Side-chain replacements in a minibinder against a Streptomyces Roadblock/LC7 domain-containing protein

Target sequence: MTDNDRAIKNDDYSLVLKPLLEISKVRHVVVASSDGMLVAASESLPRDRAEGVAAMSSSVLSAIRATTNAALQPDTDNPVDNPIETITTITELGTCMMMPAGYNAFLVVVGDQDMPMGVVAGLAARQARKVGEKLMSVPARDAGDTRS

Starting binder sequence (93 residues): SRFIEAGLRLIDEDDDEYFFYYKAPNMYIYIDAVKVKGGYRIIAVLTVVDPDTGHEEVLEAFRNVFPPSDDLLEVVKRIFRKMKRVVDERLAQ

Co-folded model of the target and the binder:
């Protein structure tokens, strides 16, 4: 309980998440890595819940991609790289929008059923680009080869 | 966020991009201003939301590029005031 009720300590992710929380009816925002690890979450969502969302997000995206590609490409011999741009799930209790953020992360926005999807989608795309850029700024790994 | 005018707020900004948001009953305006080669590209959208279904309809949309000599905030305010009049007219009905 006192250990860590915040998903992140880095001001950079806080600056990415907070604008989405300014939109009416948005309740929670989560950033997850593609391997299912929690990167960041709004304080509105307890850490263990945010970790659960992160852990499931990669599997959800993979299943939706497979289902969608099966439907869109009935040809059995032509594999197509058709990346997901957005997943939206609407329930009576709320709406969840999930969006790839670069190659290795996802942004998840959760809100009321009637959260304003036009502005949420636009702002989320903007924040997802920022997340993707932030994760791509990791120092070059090829320098770890002994050749320098 | 920063208050700009009559409920319009600047809710996100970085070196090259500014995002403004305005909330009204069952309606919203957003204005996205991005620095581009010719100045600023501004996209503004006024949307109404059906409170029973969540379905959205765009009432007004605007997209143009403004030269860097224009004051970005004054252009944003002008666009907002035009859209705000539509909001106020609809709320009066």
């Amino acid at each position: 309980m006192t250990d860590n009720d915040r998903a992140i300590k880095n001001d950079d992710y806080s600056l990415v998440l907070k604008p989405l929380l300014e939109i009416s009816k948005v309740r929670h925002v989560v950033v997850a890595s593609s391997d299912g690890m929690l990167v960041a979450a709004s304080e509105s969502l307890p850490r263990d819940r945010a970790e659960g969302v992160a852990a499931m997000s990669s599997s959800v995206l993979s299943a939706i991609r497979a289902t969608t590609n099966a439907a869109l490409q009935p040809d059995t011999d032509n594999p197509v790289d058709n990346p997901i741009e957005t997943i939206t799930t609407i329930t009576e209790l709320g709406t969840c929008m999930m969006m790839p953020a670069g190659y290795n992360a996802f942004l998840v926005v959760v809100g009321d059923q009637d959260m304003p999807m036009g502005v949420v989608a636009g702002l989320a795309a903007r924040q997802a680009r920022k997340v993707g850029e932030k994760l791509m700024s990791v120092p070059a790994r090829d320098a770890g080869d002994t050749r320098s | 966020s920063r208050f700009i005018e009559a409920g319009l707020r600047l809710i996100d900004e970085d070196d090259d991009e500014y995002f403004f948001y305005y909330k009204a009953p069952n309606m919203y305006i957003y204005i996205d201003a991005v620095k581009v080669k010719g100045g600023y590209r501004i996209i503004a959208v006024l949307t109404v939301v059906d409170p029973d279904t969540g379905h959205e309809e765009v009432l007004e949309a605007f997209r143009n590029v403004f030269p860097p000599s224009d004051d970005l905030l004054e252009v944003v305010k002008r666009i907002f005031r035009k859209m705000k009049r539509v909001v106020d007219e609809r709320l009066a009905q």

The site on the Roadblock/LC7 domain-containing protein spanned helices and loops. A hydrophobic patch of target Ile23, Pro116, Val119 and Leu123 was accompanied by acidic Glu22, basic Arg126, Arg129 and Lys130, and accessible backbone at Ser24, Met117 and Gly118. The starting binder engaged it mainly through β-strands, with its Phe19, Tyr21, Tyr28 and Tyr30 on the hydrophobic patch and its Asp12, Asp14 and Glu17 facing the basic residues.

All structures and binding effects described here were predicted by computation, and none was measured. Each variant was made from, and compared with, the best design up to that point, termed the working design.

1. Tyr30→Ser was predicted to leave the binder holding the target far more tightly. Both side chains, on strand 4, lay against target Val119. After the replacement, binder Tyr28 exchanged its contacts with target Val119 for one with Ser24, and binder Val49 reached target Asp114 and Pro116. The gain may therefore have come from a resettling of the sheet on the target. This variant became the working design.

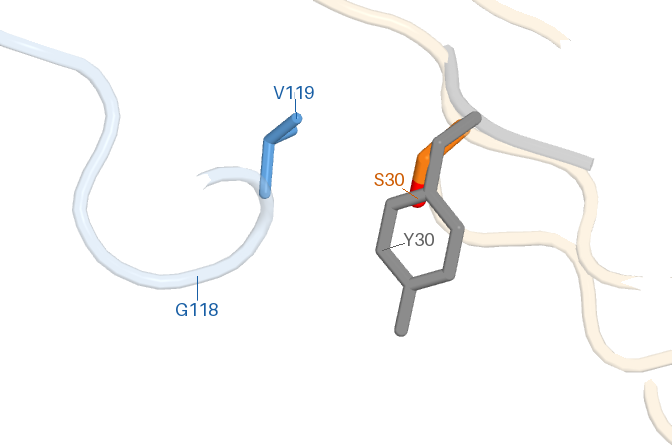
Binder Tyr30→Ser near target Gly118 and Val119, with the old side chain in gray, the new one in orange and target residues in blue. These views use one predicted model apiece and draw its polar contacts as dashes; some don't hold up in repeat predictions, and the text doesn't count them.

2. For Tyr18→Ala/Lys23→Asn/Ile42→Val, the prediction amounted to a setback. On strand 3, Asn23 rested against target Ser24 more fully than lysine had, while position 42 stayed off the interface. Ala18 lost a marginal contact with target Arg126, and binder Asp12 and Glu17 also lost contacts with that arginine. A looser hold on it was a plausible cause, although the replacements were not separated.

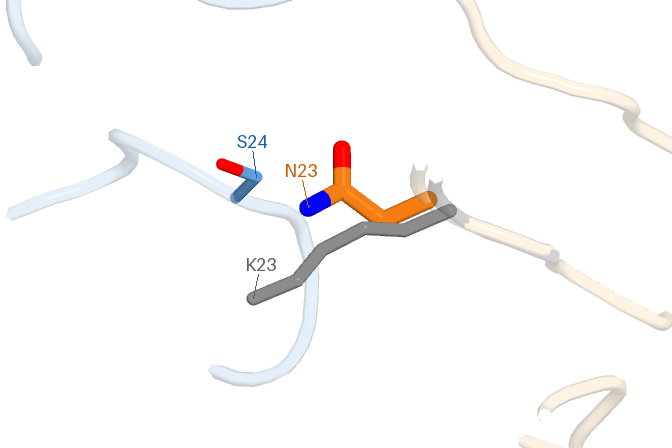
Binder Lys23→Asn beside target Ser24.

3. Ser30→Ala was computed to be highly unfavorable for binding. Without the hydroxyl, the residue only grazed target Val119, although binder Tyr28 regained its contacts there. Binder Glu17 lost its salt bridge to target Arg129 and a backbone hydrogen bond with Arg126, suggesting that this small change had shifted the interface more widely.

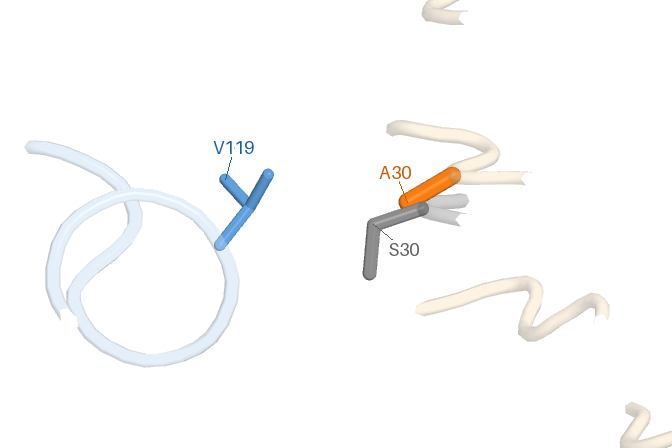
Binder Ser30→Ala beside target Val119.

4. As a variant of the working design, Ser30→Arg/Ile43→Thr/Pro68→Asp was modelled as an about equally effective binder, and was not carried forward. Arg30 still met target Val119, presumably through its aliphatic stem, and positions 43 and 68 made no lasting target contact. New packing, including binder Phe19 on target Gly122, may have offset contacts lost between binder Glu17 and target Arg126.

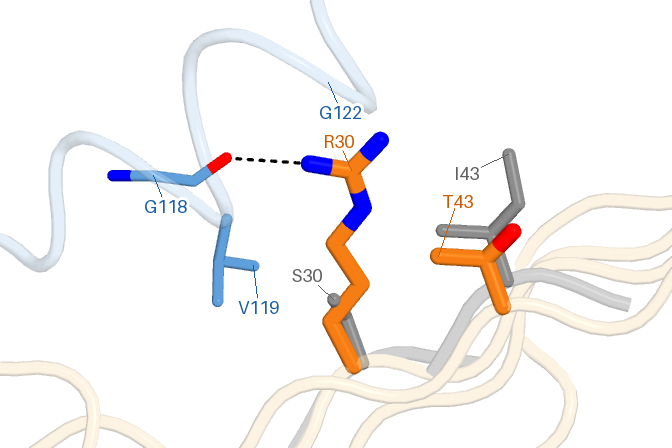
Binder Ser30→Arg/Ile43→Thr with target Gly118, Val119 and Gly122.

5. Glu56→Ala was expected to weaken the complex greatly. Glu56, on strand 6, had lain against target Pro116 and Met117 and hydrogen-bonded to the backbone of Met117 and Gly118. These residues begin a helix, where unpaired amide groups suit a carboxylate. Alanine kept none of the contacts and no others changed, which pointed to the loss of this helix cap as the cause.

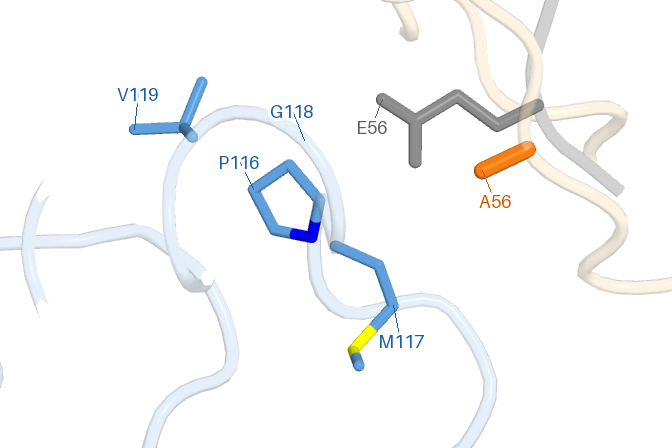
Binder Glu56→Ala with target Pro116, Met117, Gly118 and Val119.

6. Assessed for binding to the target, Ile11→Tyr/Tyr21→Ile/Tyr28→Trp was predicted to bind far less strongly than the working design. Binder Ile11 had contacted target Glu22, binder Tyr21 target Ile23, Val119 and the Ser24 backbone, and binder Tyr28 target Ser24 and Pro116. The variant could not be placed reliably on the target, so its contacts were unknown. Reshaping three strands together may have spoiled the fit.

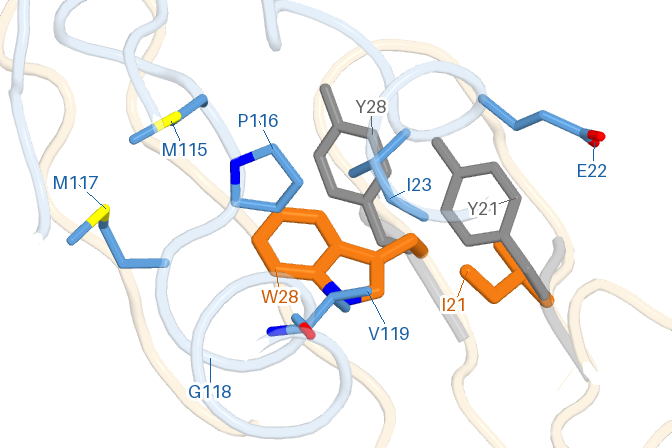
Binder Tyr21→Ile/Tyr28→Trp, laid onto the earlier design's pose, with target residues including Ile23, Pro116 and Val119.

7. Arg9→Met, by prediction, left the binder holding the target much less tightly. Arg9, on strand 2, had formed a salt bridge with target Glu22, which uncharged methionine only brushed. Binder Val49 also came away from target Asp114 and Pro116. The charge pair thus appeared to help position the sheet, a role that side-chain length alone did not fill.

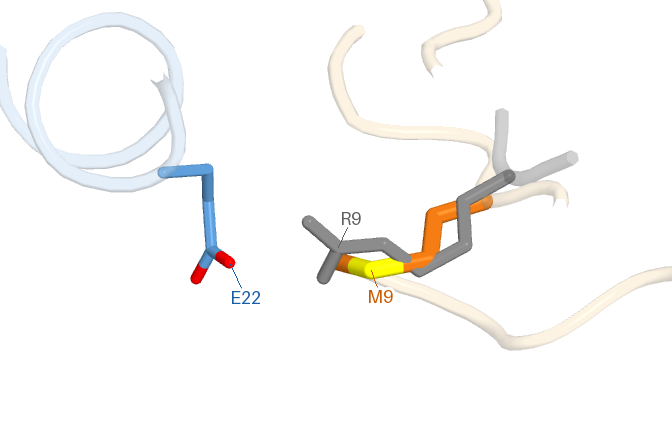
Binder Arg9→Met beside target Glu22.

8. In summary, Lys23→Glu/Ile43→Thr/Thr53→Asn was a predicted improvement. Binder Lys23 had scarcely reached target Ser24, whereas glutamate, a good acceptor, hydrogen-bonded to both its backbone and its side chain. Binder Tyr21 and Tyr28 gave up their own contacts with that serine. Thr43 remained off the interface, and loop position 53 still only skimmed target Gln113. Glu23 was the likeliest contributor, though it was not tested alone. All three replacements entered the working design.

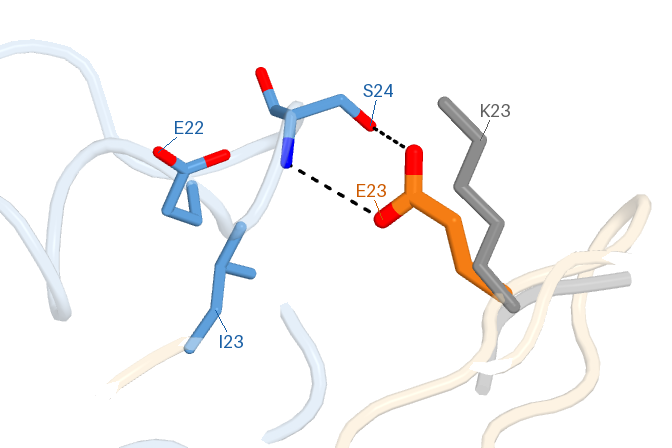
Binder Lys23→Glu with target Glu22, Ile23 and Ser24.

9. Asp12→Met/Tyr28→Ala/Glu56→Gln was strongly unfavorable for modelled binding. Met12 lay against target Pro19 and Leu123 but lacked aspartate's salt bridges to Arg126 and Lys130. Ala28 still met target Pro116, although binder Val49 no longer did. Gln56 hydrogen-bonded to the target backbone at Met115 and Met117 instead of Met117 and Gly118. Removing the two carboxylates plausibly outweighed the added packing, but the individual effects were unresolved.

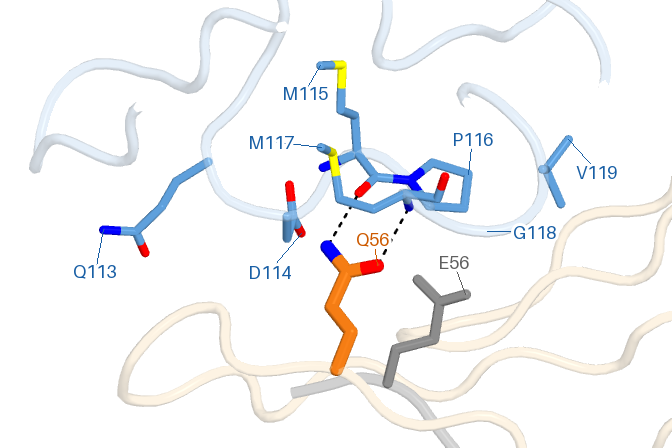
Binder Glu56→Gln with the target segment from Gln113 to Val119.

10. Relative to the working design, Glu13→Asp/Glu17→Ile/Tyr28→Ile was a much weaker predicted binder. Ile17 stayed against target Arg126 but could not form the salt bridges to Arg126 and Arg129, and Asp13 lost faint contacts with the same basic patch. Ile28 added packing on target Val119, while binder Glu23 lost its bond to the target Ser24 backbone. Again, hydrophobic contact seemed a poor substitute for polar pairing.

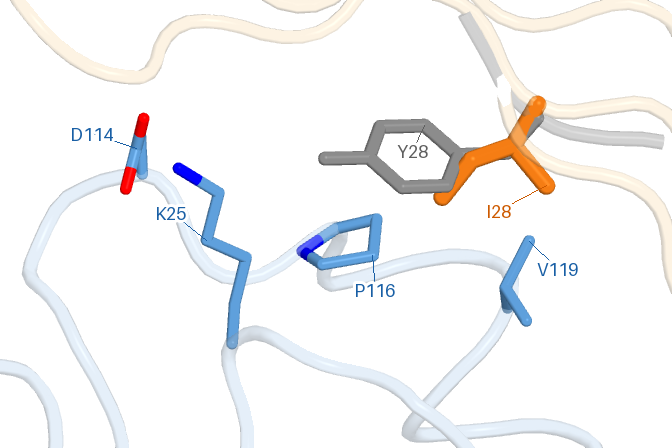
Binder Tyr28→Ile with target Lys25, Asp114, Pro116 and Val119.

11. Tyr22→Phe/Ser30→Trp/Glu74→Arg was expected to leave the strength of the complex essentially unchanged, and was not retained. Trp30 rested on target Val119 as serine had, and positions 22 and 74 did not engage the target. Tolerance of so large a ring argued against simple relief of crowding as the explanation for variant 1.

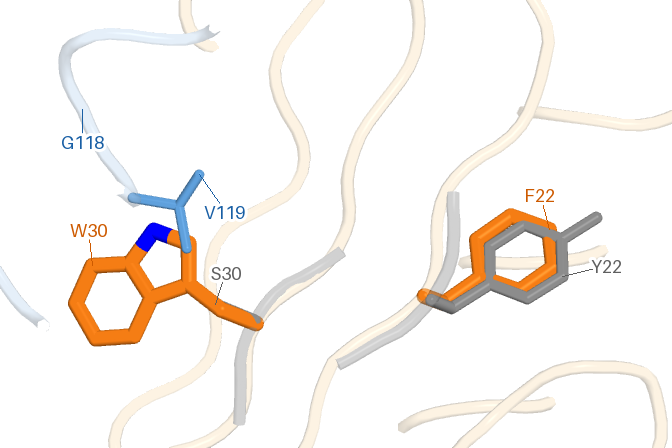
Binder Tyr22→Phe/Ser30→Trp with target Gly118 and Val119.

12. When Ser30→Ala was assessed in the updated working design, the variant was predicted to bind about as strongly as its parent. Alanine kept the contact with target Val119, and nothing else changed. The contrast with variant 3 might have reflected support from the replacements of variant 8, but the contacts did not establish this. Ser30 was kept.

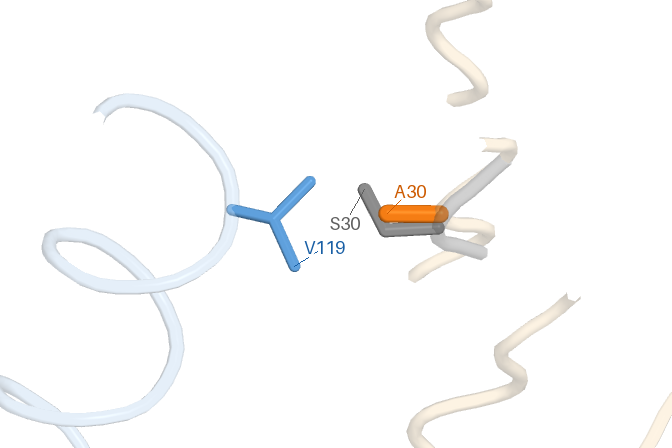
Binder Ser30→Ala next to target Val119.

13. According to the prediction, Tyr18→Val left the binder less tightly bound. The tyrosine had made only glancing contact with target Arg126, and valine made none that persisted. However, binder Asp14 lost its salt bridge to target Lys130, and binder Phe19 and Val49 lost packing on target Arg126 and Pro116, respectively. Consistent with variant 2, Tyr18 may have supported the interface indirectly.

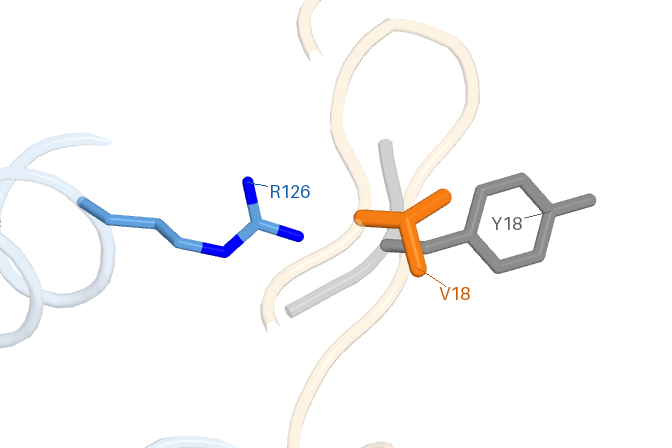
Binder Tyr18→Val near target Arg126.

14. The computed result for Ile11→Leu/Asp12→Pro/Glu56→Met was a large setback. No dependable bound arrangement emerged, so new contacts could not be read. The variant altered the residue lying on target Glu22 and removed the carboxylates serving the target's basic patch and helix start. Proline, which lacks an amide hydrogen, may also have distorted strand 2.

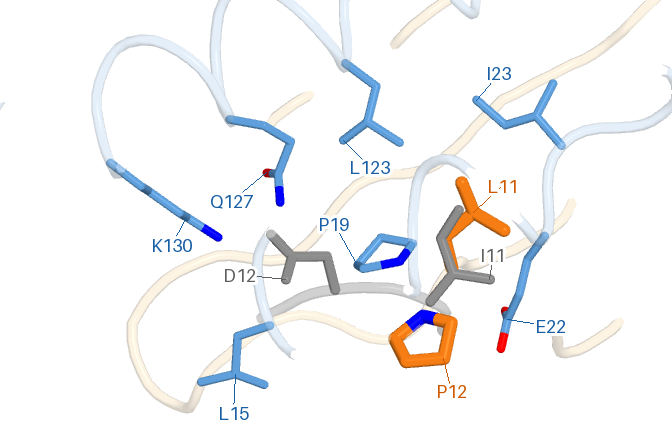
Binder Ile11→Leu/Asp12→Pro with target residues including Pro19, Glu22, Leu123 and Lys130.

15. Phe19→Trp was roughly neutral for predicted binding and was not adopted. The larger ring, on strand 3, preserved the contacts with target Leu123 and Arg126 and extended to Val119. Either aromatic residue seemed to cover this surface adequately, since the extra contact brought no evident gain.

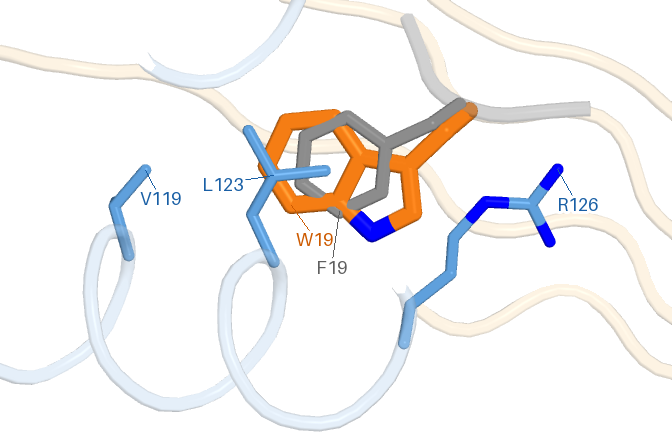
Binder Phe19→Trp with target Val119, Leu123 and Arg126.

16. As a variant of the working design, Phe19→Glu/Val49→Gln/Asn53→Tyr was modelled as a far weaker binder. Glu19 hardly reached target Leu123 and Arg126, which the ring had covered. Gln49 traded packing on target Asp114 and Pro116 for a hydrogen bond to the Asp114 backbone, and Tyr53 made no stable target contact. Binder Ser1 and Tyr28 gained hydrogen bonds, while binder Glu23 lost its bond to the target backbone. The loss of nonpolar packing was a likely cause, though no replacement was isolated.

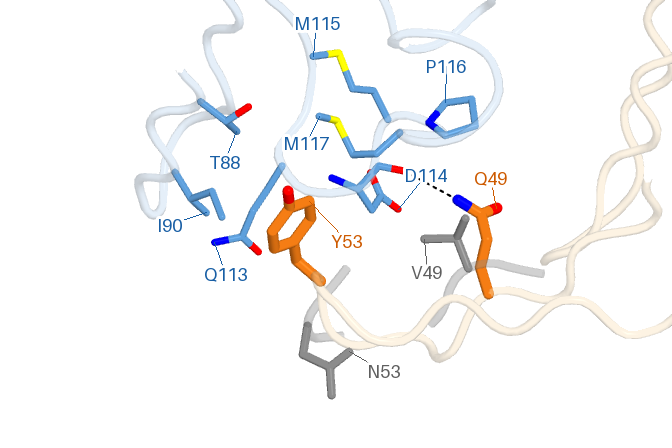
Binder Val49→Gln/Asn53→Tyr with target residues including Gln113, Asp114 and Pro116.

17. Ala24→Lys was expected to leave the complex about as stable as before. Neither side chain at this strand 3 position made sustained contact with the target, so the added charge apparently had no partner there. The replacement was not kept.

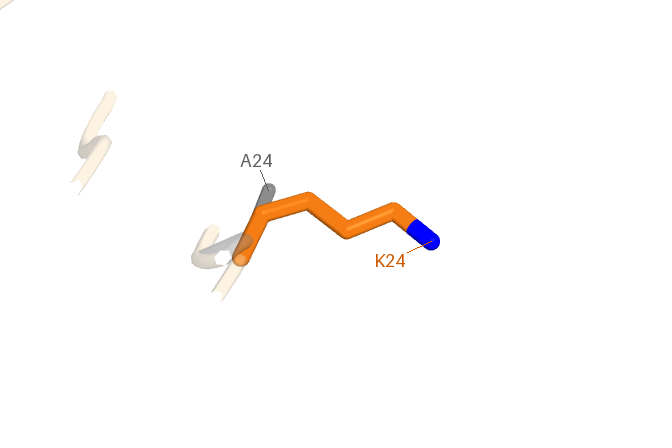
Binder Ala24→Lys, with no target residue close enough to be drawn.

The best design overall was variant 8, which carried Tyr30→Ser/Lys23→Glu/Ile43→Thr/Thr53→Asn. It was predicted to bind far better than the starting design, and its interface was modelled with confidence.

Final binder sequence: SRFIEAGLRLIDEDDDEYFFYYEAPNMYISIDAVKVKGGYRITAVLTVVDPDNGHEEVLEAFRNVFPPSDDLLEVVKRIFRKMKRVVDERLAQ

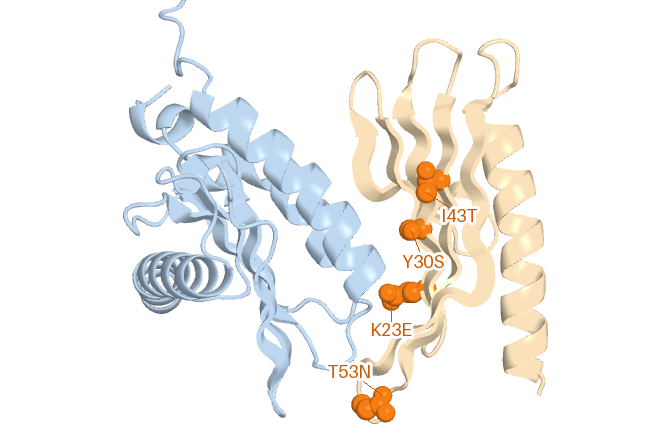
The whole final complex, with the target in pale blue, the binder in pale orange and side chains that differ from the start as orange spheres.

The predictions favored a binder sheet combining nonpolar packing with matched polar groups. Binder Arg9 paired with target Glu22, and binder Asp12, Asp14 and Glu17 with the basic patch of target Arg126, Arg129 and Lys130. Binder Glu56 capped the target helix at Met117 and Gly118, and an acceptor at binder position 23 appeared to suit target Ser24. Packing came from binder Ile11, Tyr21, Tyr28, Val49 and an aromatic residue at position 19, with Tyr18 probably acting in support. At binder position 30, serine was much preferred to tyrosine, but no simple size rule emerged.

The predictions argued most directly against removing the charged side chain at binder position 9 or 56, or the ring at position 18. Less directly, combined replacements argued against exchanging the acidic cluster for hydrophobic residues, making the packing positions polar, or reshaping several of them at once.